# Tuning a minibinder against a winged helix-turn-helix protein

The target is a winged helix-turn-helix domain-containing protein from Oscillospiraceae: YLPDLLTFGAVTLNRSTYQLLYQGRDQALSGKEFQLLEMMMQAPGSIIPTERFITHLWGWDTNVDTSVVWVHISNLRKKIAALGAPLEIRFVRNAGYVLEDKA

The starting binder is an 83-residue helical miniprotein: QSELEELINEMKNIKGLSKDELAEIFDYAWNVSDDLKAKGDKRAEKFSKIVEKYMPYFSYAVDQGLSTQDIVEDFKKEVEKLQ

The predicted pose of the binder on its target:
Amino acid sequence: YLPDLLTFGAVTLNRSTYQLLYQGRDQALSGKEFQLLEMMMQAPGSIIPTERFITHLWGWDTNVDTSVVWVHISNLRKKIAALGAPLEIRFVRNAGYVLEDKA
Amino acid sequence: QSELEELINEMKNIKGLSKDELAEIFDYAWNVSDDLKAKGDKRAEKFSKIVEKYMPYFSYAVDQGLSTQDIVEDFKKEVEKLQ
């Protein structure tokens, strides 16, 4: 069995409920937001190329623009901020996205 | 502080940039906003409000297949006022 909970610093992602949890507060994630954050939590400190998000979320043979990834990253950033969580999704120019613990 | 100045330099010529390239500008602006807040820069609050104002407009334009160029031009003008 895979664990239901992923942790990164003081933040917990519930894989069964798609809830992001911090200090007794929660935020529900959409399916795309969940998949993006799950990918980043499973590769802590590693830059994930934007094309890898596209392949994972939409499949390897797709015409999805990287701006569509940005839409979901933007929404995820807003939910992290609303939670008050010390997480940062940082864009690295010409490379991709990395999840950082700002605590 | 050079991070806001770097963003302004990146926006000097945004005419003809693709949606993907314009989205990268907003990604970079998000990084700048967090850096300004972390350093206690007095411009952080005004800059964050500008980013928060224009990001939903840009997101909507991407979703609807509308022009993103005009939105980023207006964003650029607002940011330049902080110089």

The site on the target spans a helix bearing T66, S67, W70, V71, S74 and R77, strands bearing E88, R90, F91 and Y97, and the loop residues D65 and R93. It offers aromatic surface alongside charges of both signs. Binder helix 2 makes most of the contacts, helix 3 lies against the target helix, and helix 1 reaches target R93.

All structures and effects on binding described here are computed rather than measured. Each variant is made from the parent, the best design so far, and replaces it only by outperforming it. Residues belong to the binder unless assigned to the target.

## 1. D20S + M55S

D20S + M55S is predicted to be tolerated, with no clear gain. On helix 2, S20 hydrogen-bonds to target D65 and T66, removing a clash of like charges but giving up aspartate's bonds to target S67. On helix 3, S55 keeps target W70 and loses target S74. Elsewhere, S59 meets target V71, and K19 loses its salt bridge to target D65. Gains and losses may cancel, and the parent stays.

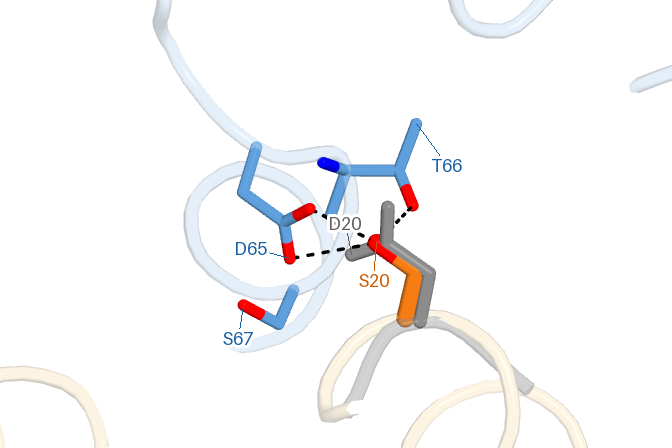
D20S beside target D65, T66 and S67, with the old side chain gray, the new one orange and target residues blue. Dashes in these pictures mark polar contacts in a single prediction; the description keeps to bonds found in a majority of the models.

## 2. N31M + V62F

N31M + V62F underperforms badly in silico. In the parent, N31 on helix 2 lies against target R90 and hydrogen-bonds to the backbone of target F91, while V62 on helix 3 touches target S67 and V71. The variant cannot be placed reliably on the target. Methionine lacks the hydrogen-bonding amide and phenylalanine needs more room, so either could be responsible.

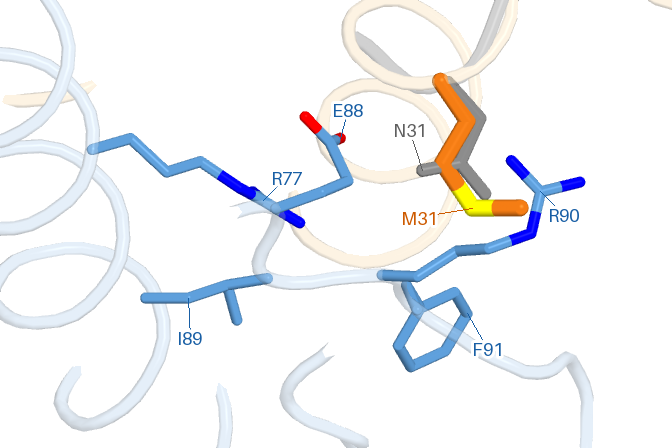
N31M laid onto the parent's pose, near target R90 and F91.

## 3. K19Q + A23G

K19Q + A23G is predicted to be damaging, and its binding geometry is uncertain. On helix 2, glutamine removes the charge that pairs with target D65, and glycine removes the methyl group resting against target S67 and W70. Glycine also tends to destabilize helices, which may add to the cost.

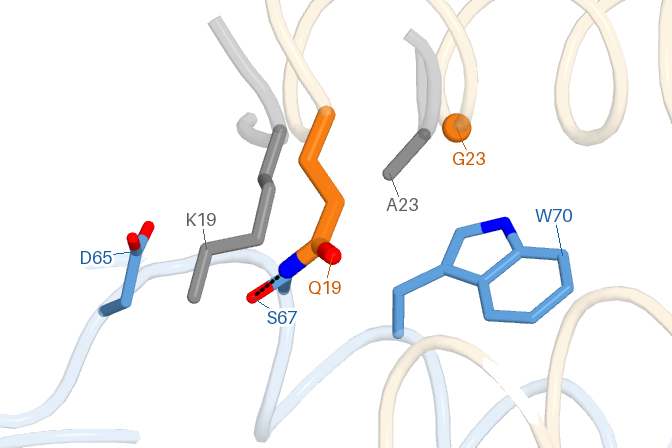
K19Q + A23G with target D65, S67 and W70.

## 4. D27N + D34V

D27N + D34V outperforms the parent in silico, and both helix 2 substitutions carry forward. N27 stays among target W70, F91 and Y97, trading the salt bridge with target R77 for a hydrogen bond and losing the hydrogen bond to target W70. V34 still touches target E88, but no longer sets one negative charge against another. Relief of that repulsion is a plausible explanation, though neither substitution is tested alone.

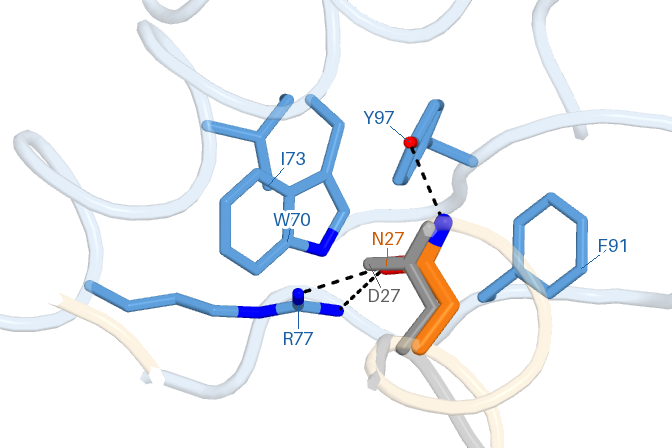
D27N among target W70, R77, F91 and Y97.

## 5. D20F + F58Y

D20F + F58Y is predicted to be severely damaging. No dependable complex emerges, so the parent's contacts are the only guide. Phenylalanine cannot reproduce the hydrogen bonds from D20 to target T66 and S67. On helix 3, tyrosine adds a hydroxyl to a ring lying against target W70, where it might lack room or a partner.

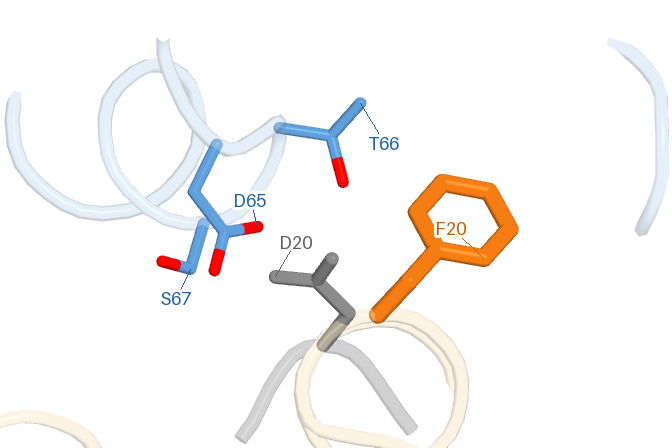
D20F near target D65, T66 and S67.

## 6. N31E + F58I

N31E + F58I performs about as well as the parent in silico and is not retained. E31 preserves the hydrogen bond to the backbone of target F91 and adds a salt bridge to target R90, while E24 gains one to target R93. However, I58 only grazes target W70, and N27 loses its packing against that ring. Better charge pairing may offset poorer aromatic contact.

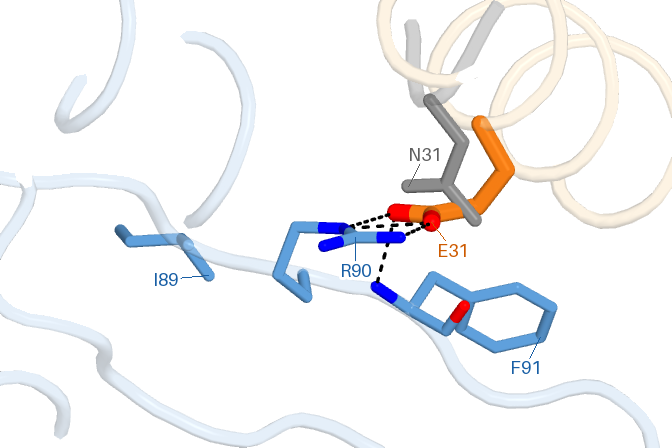
N31E alongside target I89, R90 and F91.

## 7. E10Y + W30D

With E10Y + W30D, the binder underperforms by a wide margin in silico, and its position on the target is unresolved. Tyrosine cannot make the salt bridge from E10 on helix 1 to target R93. On helix 2, W30 leans against target R77 and hydrogen-bonds to target E88. Aspartate offers far less surface and could repel that glutamate.

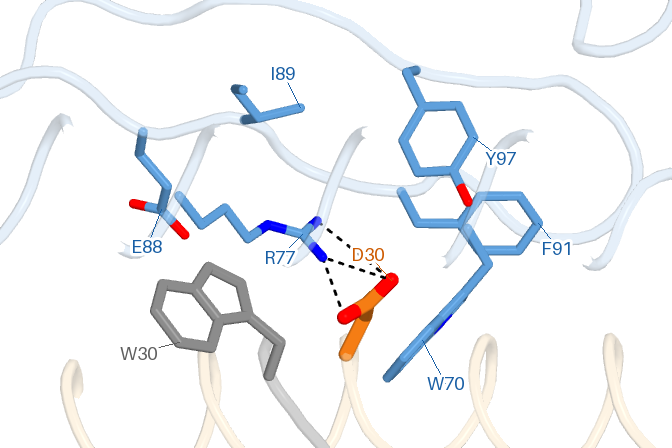
W30D with target residues including R77 and E88.

## 8. E10Q + N27Y

E10Q + N27Y is predicted to be highly damaging, leaving no trustworthy model of the complex. Glutamine removes the charge facing target R93. N27 already sits close against target W70, F91 and Y97, so tyrosine may crowd these rings while disrupting the hydrogen bonds to target R77 and Y97.

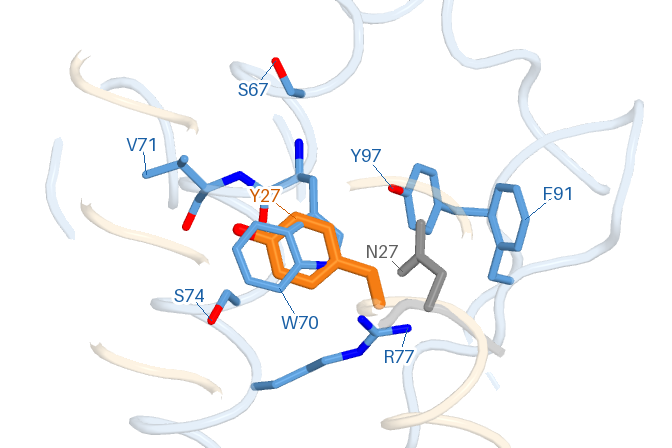
N27Y superimposed on the parent's pose, among target W70, R77, F91 and Y97.

## 9. Y28L + S59A

Y28L + S59A strongly outperforms the parent in silico and takes its place. On helix 2, Y28 lies against target R93, whereas L28 contacts target F91. E24 gains a salt bridge to target R93, perhaps because the tyrosine is out of the way. On helix 3, S59 touches target V71, whereas A59 meets target W70. Both new side chains favor helices and present nonpolar surface to an aromatic ring, so either or both may help.

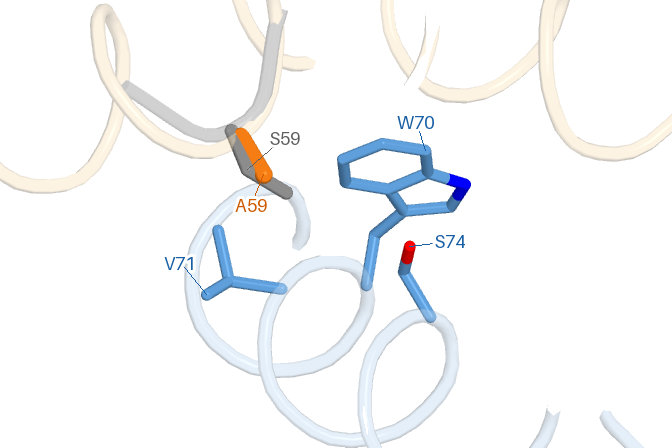
S59A next to target W70, V71 and S74.

## 10. E10Q + A23L

E10Q + A23L underperforms sharply in silico, with no reliable placement on the target. The parent's A23 fits its methyl group against target S67 and W70, and leucine may push the helices apart. Glutamine also forfeits the salt bridge to target R93, so size alone cannot be blamed.

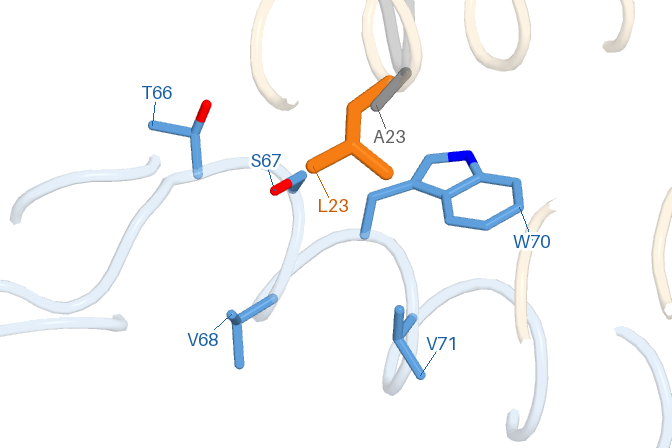
A23L laid onto the parent's pose, near target S67 and W70.

## 11. E10W + A23I

E10W + A23I is predicted to be very damaging. Its contacts cannot be read with confidence, but tryptophan has no charge to offer target R93. Isoleucine branches close to the backbone, which suits a helix less well than alanine and may crowd target S67 and W70.

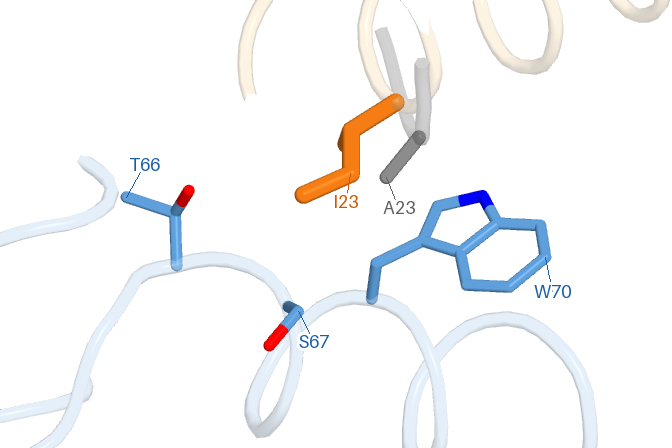
A23I beside target T66, S67 and W70.

## 12. D35R

D35R alone greatly underperforms the parent in silico. D35 on helix 2 forms a salt bridge with target R90, whereas R35 finds no lasting partner. N31 also loses its packing against target R90, as does W30 against target E88. Reversing the charge probably turns attraction into repulsion and unsettles the neighboring contacts.

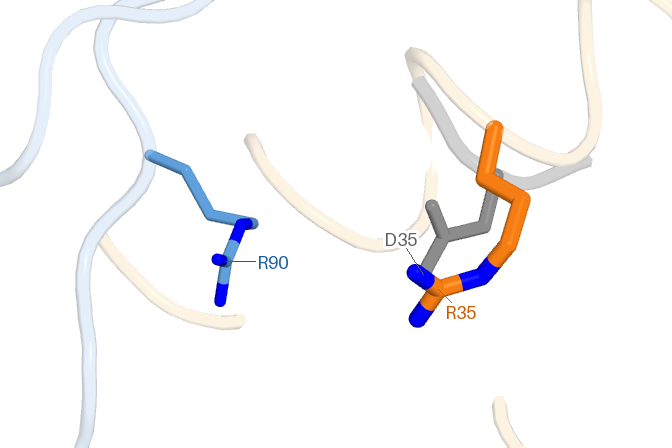
D35R with target R90.

## 13. A23V + D35E

The pair A23V + D35E is predicted to be severely damaging. V23 still touches target S67 and W70, but D20 loses its hydrogen bonds to the backbone of target T66 and S67, possibly displaced by the added bulk. E35 keeps its negative charge yet loses the salt bridge to target R90. Even chemically conservative substitutions can upset an interface's geometry.

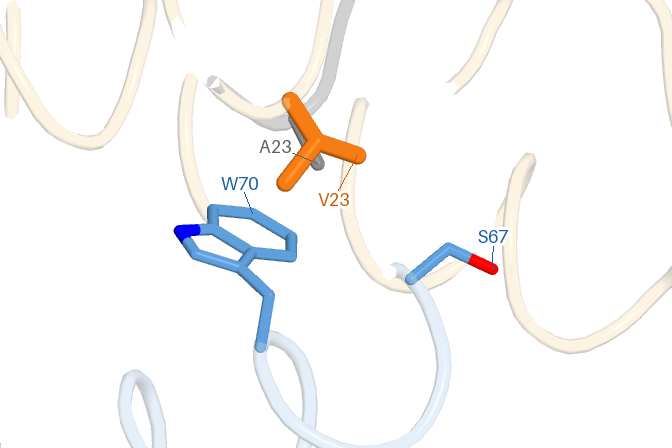
A23V against target S67 and W70.

## 14. N31H

N31H underperforms heavily in silico and yields no convincing bound arrangement. As the only substitution, it shows that this position is sensitive. The rigid histidine ring may be unable to fit beside target R90 while hydrogen-bonding to the backbone of target F91, something both asparagine and the glutamate of variant 6 manage.

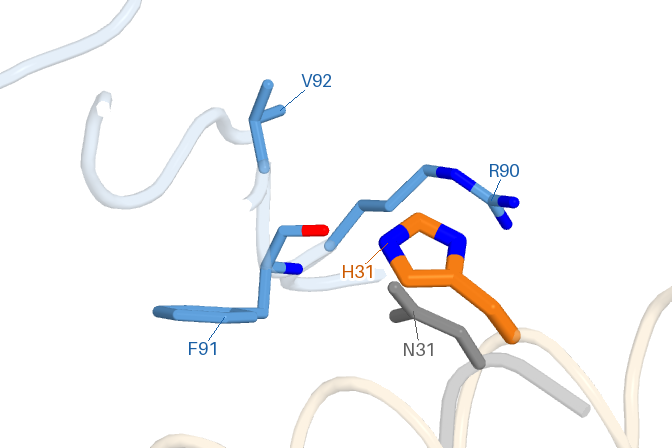
N31H overlaid on the parent's pose, beside target R90, F91 and V92.

## 15. M55S

M55S is predicted to be advantageous and joins the parent. Serine retains contact with target W70 and gives up methionine's contact with target S74, so the contacts do not explain the gain. The same substitution brings no net benefit in variant 1, where D20S or the different parent may mask its effect.

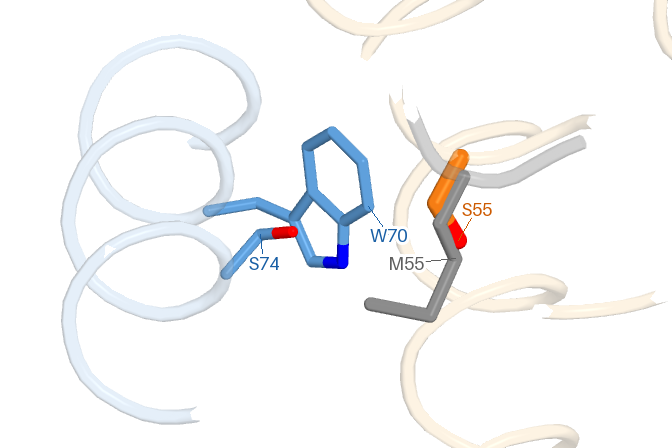
M55S near target W70 and S74.

## 16. E24A + L28N

In silico, E24A + L28N markedly underperforms the parent. E24 and L28 on helix 2 both cover target F91, whereas A24 and N28 only brush it. Alanine also removes the salt bridge to target R93, which N28 scarcely reaches. Lost aromatic coverage and lost charge pairing could each contribute.

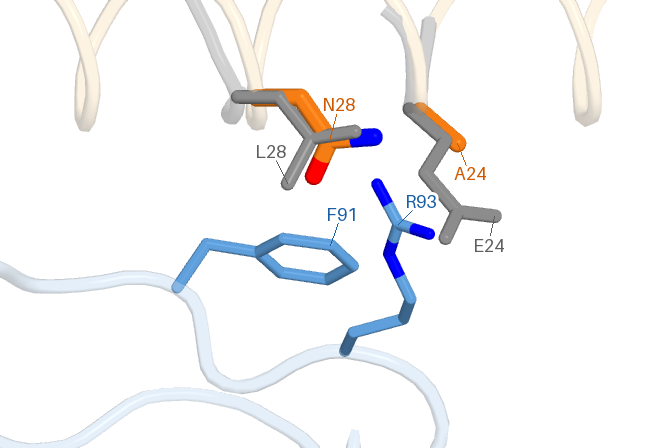
E24A + L28N with target F91 and R93.

## 17. D20K + N31Y

D20K + N31Y is predicted to be strongly damaging, and how it would sit on the target is unclear. Lysine might seem a good partner for target D65, but it cannot accept hydrogen bonds as aspartate can at target T66 and S67. Y31 also puts a ring beside target R90 and F91, where histidine already fares poorly.

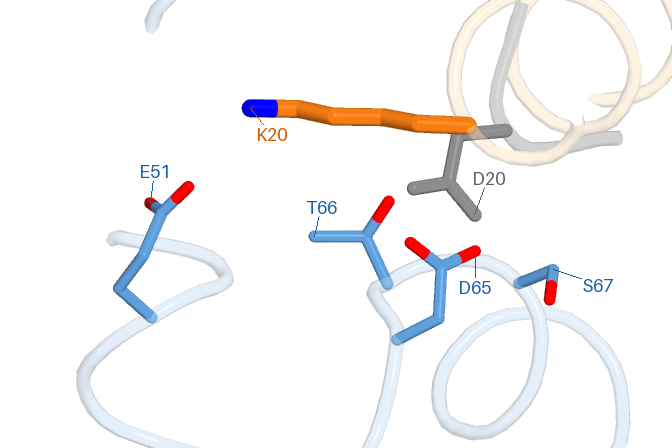
D20K near target D65, T66 and S67.

## 18. N27D + T68A

N27D + T68A is predicted to be tolerated, leaving the parent in place. D27 restores the salt bridge to target R77 and stays against target W70, F91 and Y97. Binder position 68, on helix 4, has no persistent target contact before or after. Either side chain thus seems acceptable at position 27, which suggests, without proving, that D34V matters more in variant 4.

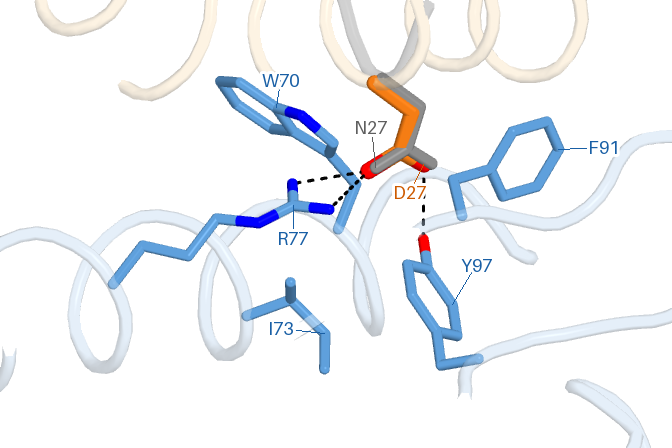
N27D among target W70, R77, F91 and Y97.

## 19. V32I + E78D

V32I + E78D roughly matches the parent in silico and is not carried forward. Neither position 32 on helix 2 nor position 78 on helix 4 consistently touches the target with either side chain. Conservative substitutions outside the interface probably leave it undisturbed.

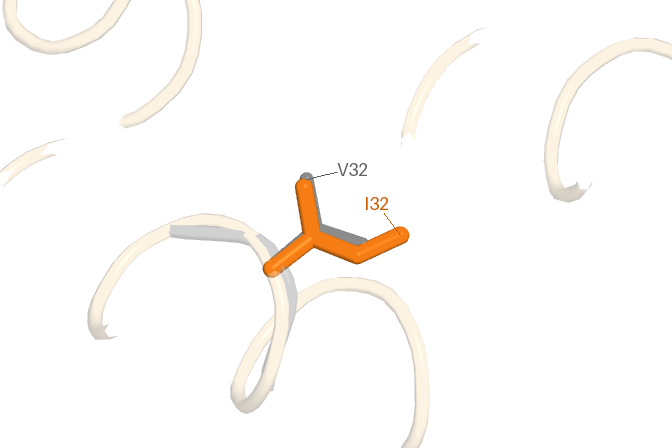
V32I, with no target residue close enough to draw.

## The final design and what the target wants

The best design comes from variant 15 and carries D27N + Y28L + D34V + M55S + S59A. It far outperforms the starting binder in silico, and its interface is predicted with confidence.

Final sequence: QSELEELINEMKNIKGLSKDELAEIFNLAWNVSVDLKAKGDKRAEKFSKIVEKYSPYFAYAVDQGLSTQDIVEDFKKEVEKLQ

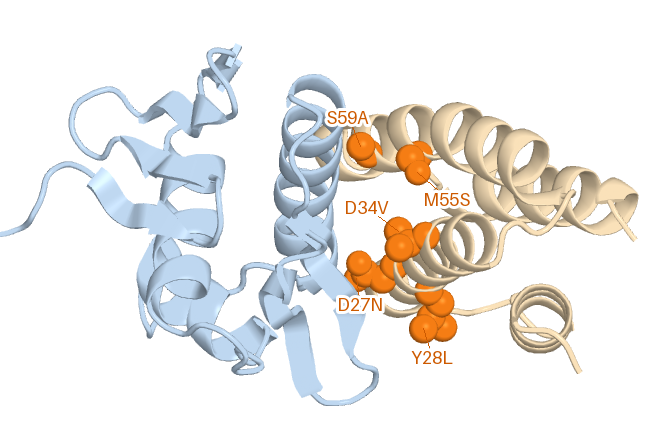
The final complex, with the target pale blue, the binder pale orange and side chains that differ from the start as orange spheres.

The predictions favor a binder that closely covers target W70 and F91. Around the tryptophan, the aromatic F26 and F58 work alongside the small A23, S55 and A59, with V62 resting on the same target helix. E24 and the nonpolar L28 cover the phenylalanine. Position 27 touches both rings and suits a compact polar residue, asparagine or aspartate, that can bond to target R77 and Y97.

Around this center, the models favor well-placed polar groups: D20 for target T66 and S67, E10 and E24 for target R93, and D35 for target R90. Position 31 suits asparagine, or perhaps glutamate, for bonding to the backbone of target F91. An uncharged residue such as valine appears preferable at position 34, opposite target E88.

The clearest things to avoid, each predicted from a single substitution, are arginine at position 35 and histidine at position 31. Paired substitutions also argue, less directly, against replacing A23, adding bulk at positions 20, 27 or 62, removing the charges of E10 and E24, or swapping L28 or W30 for a small polar residue.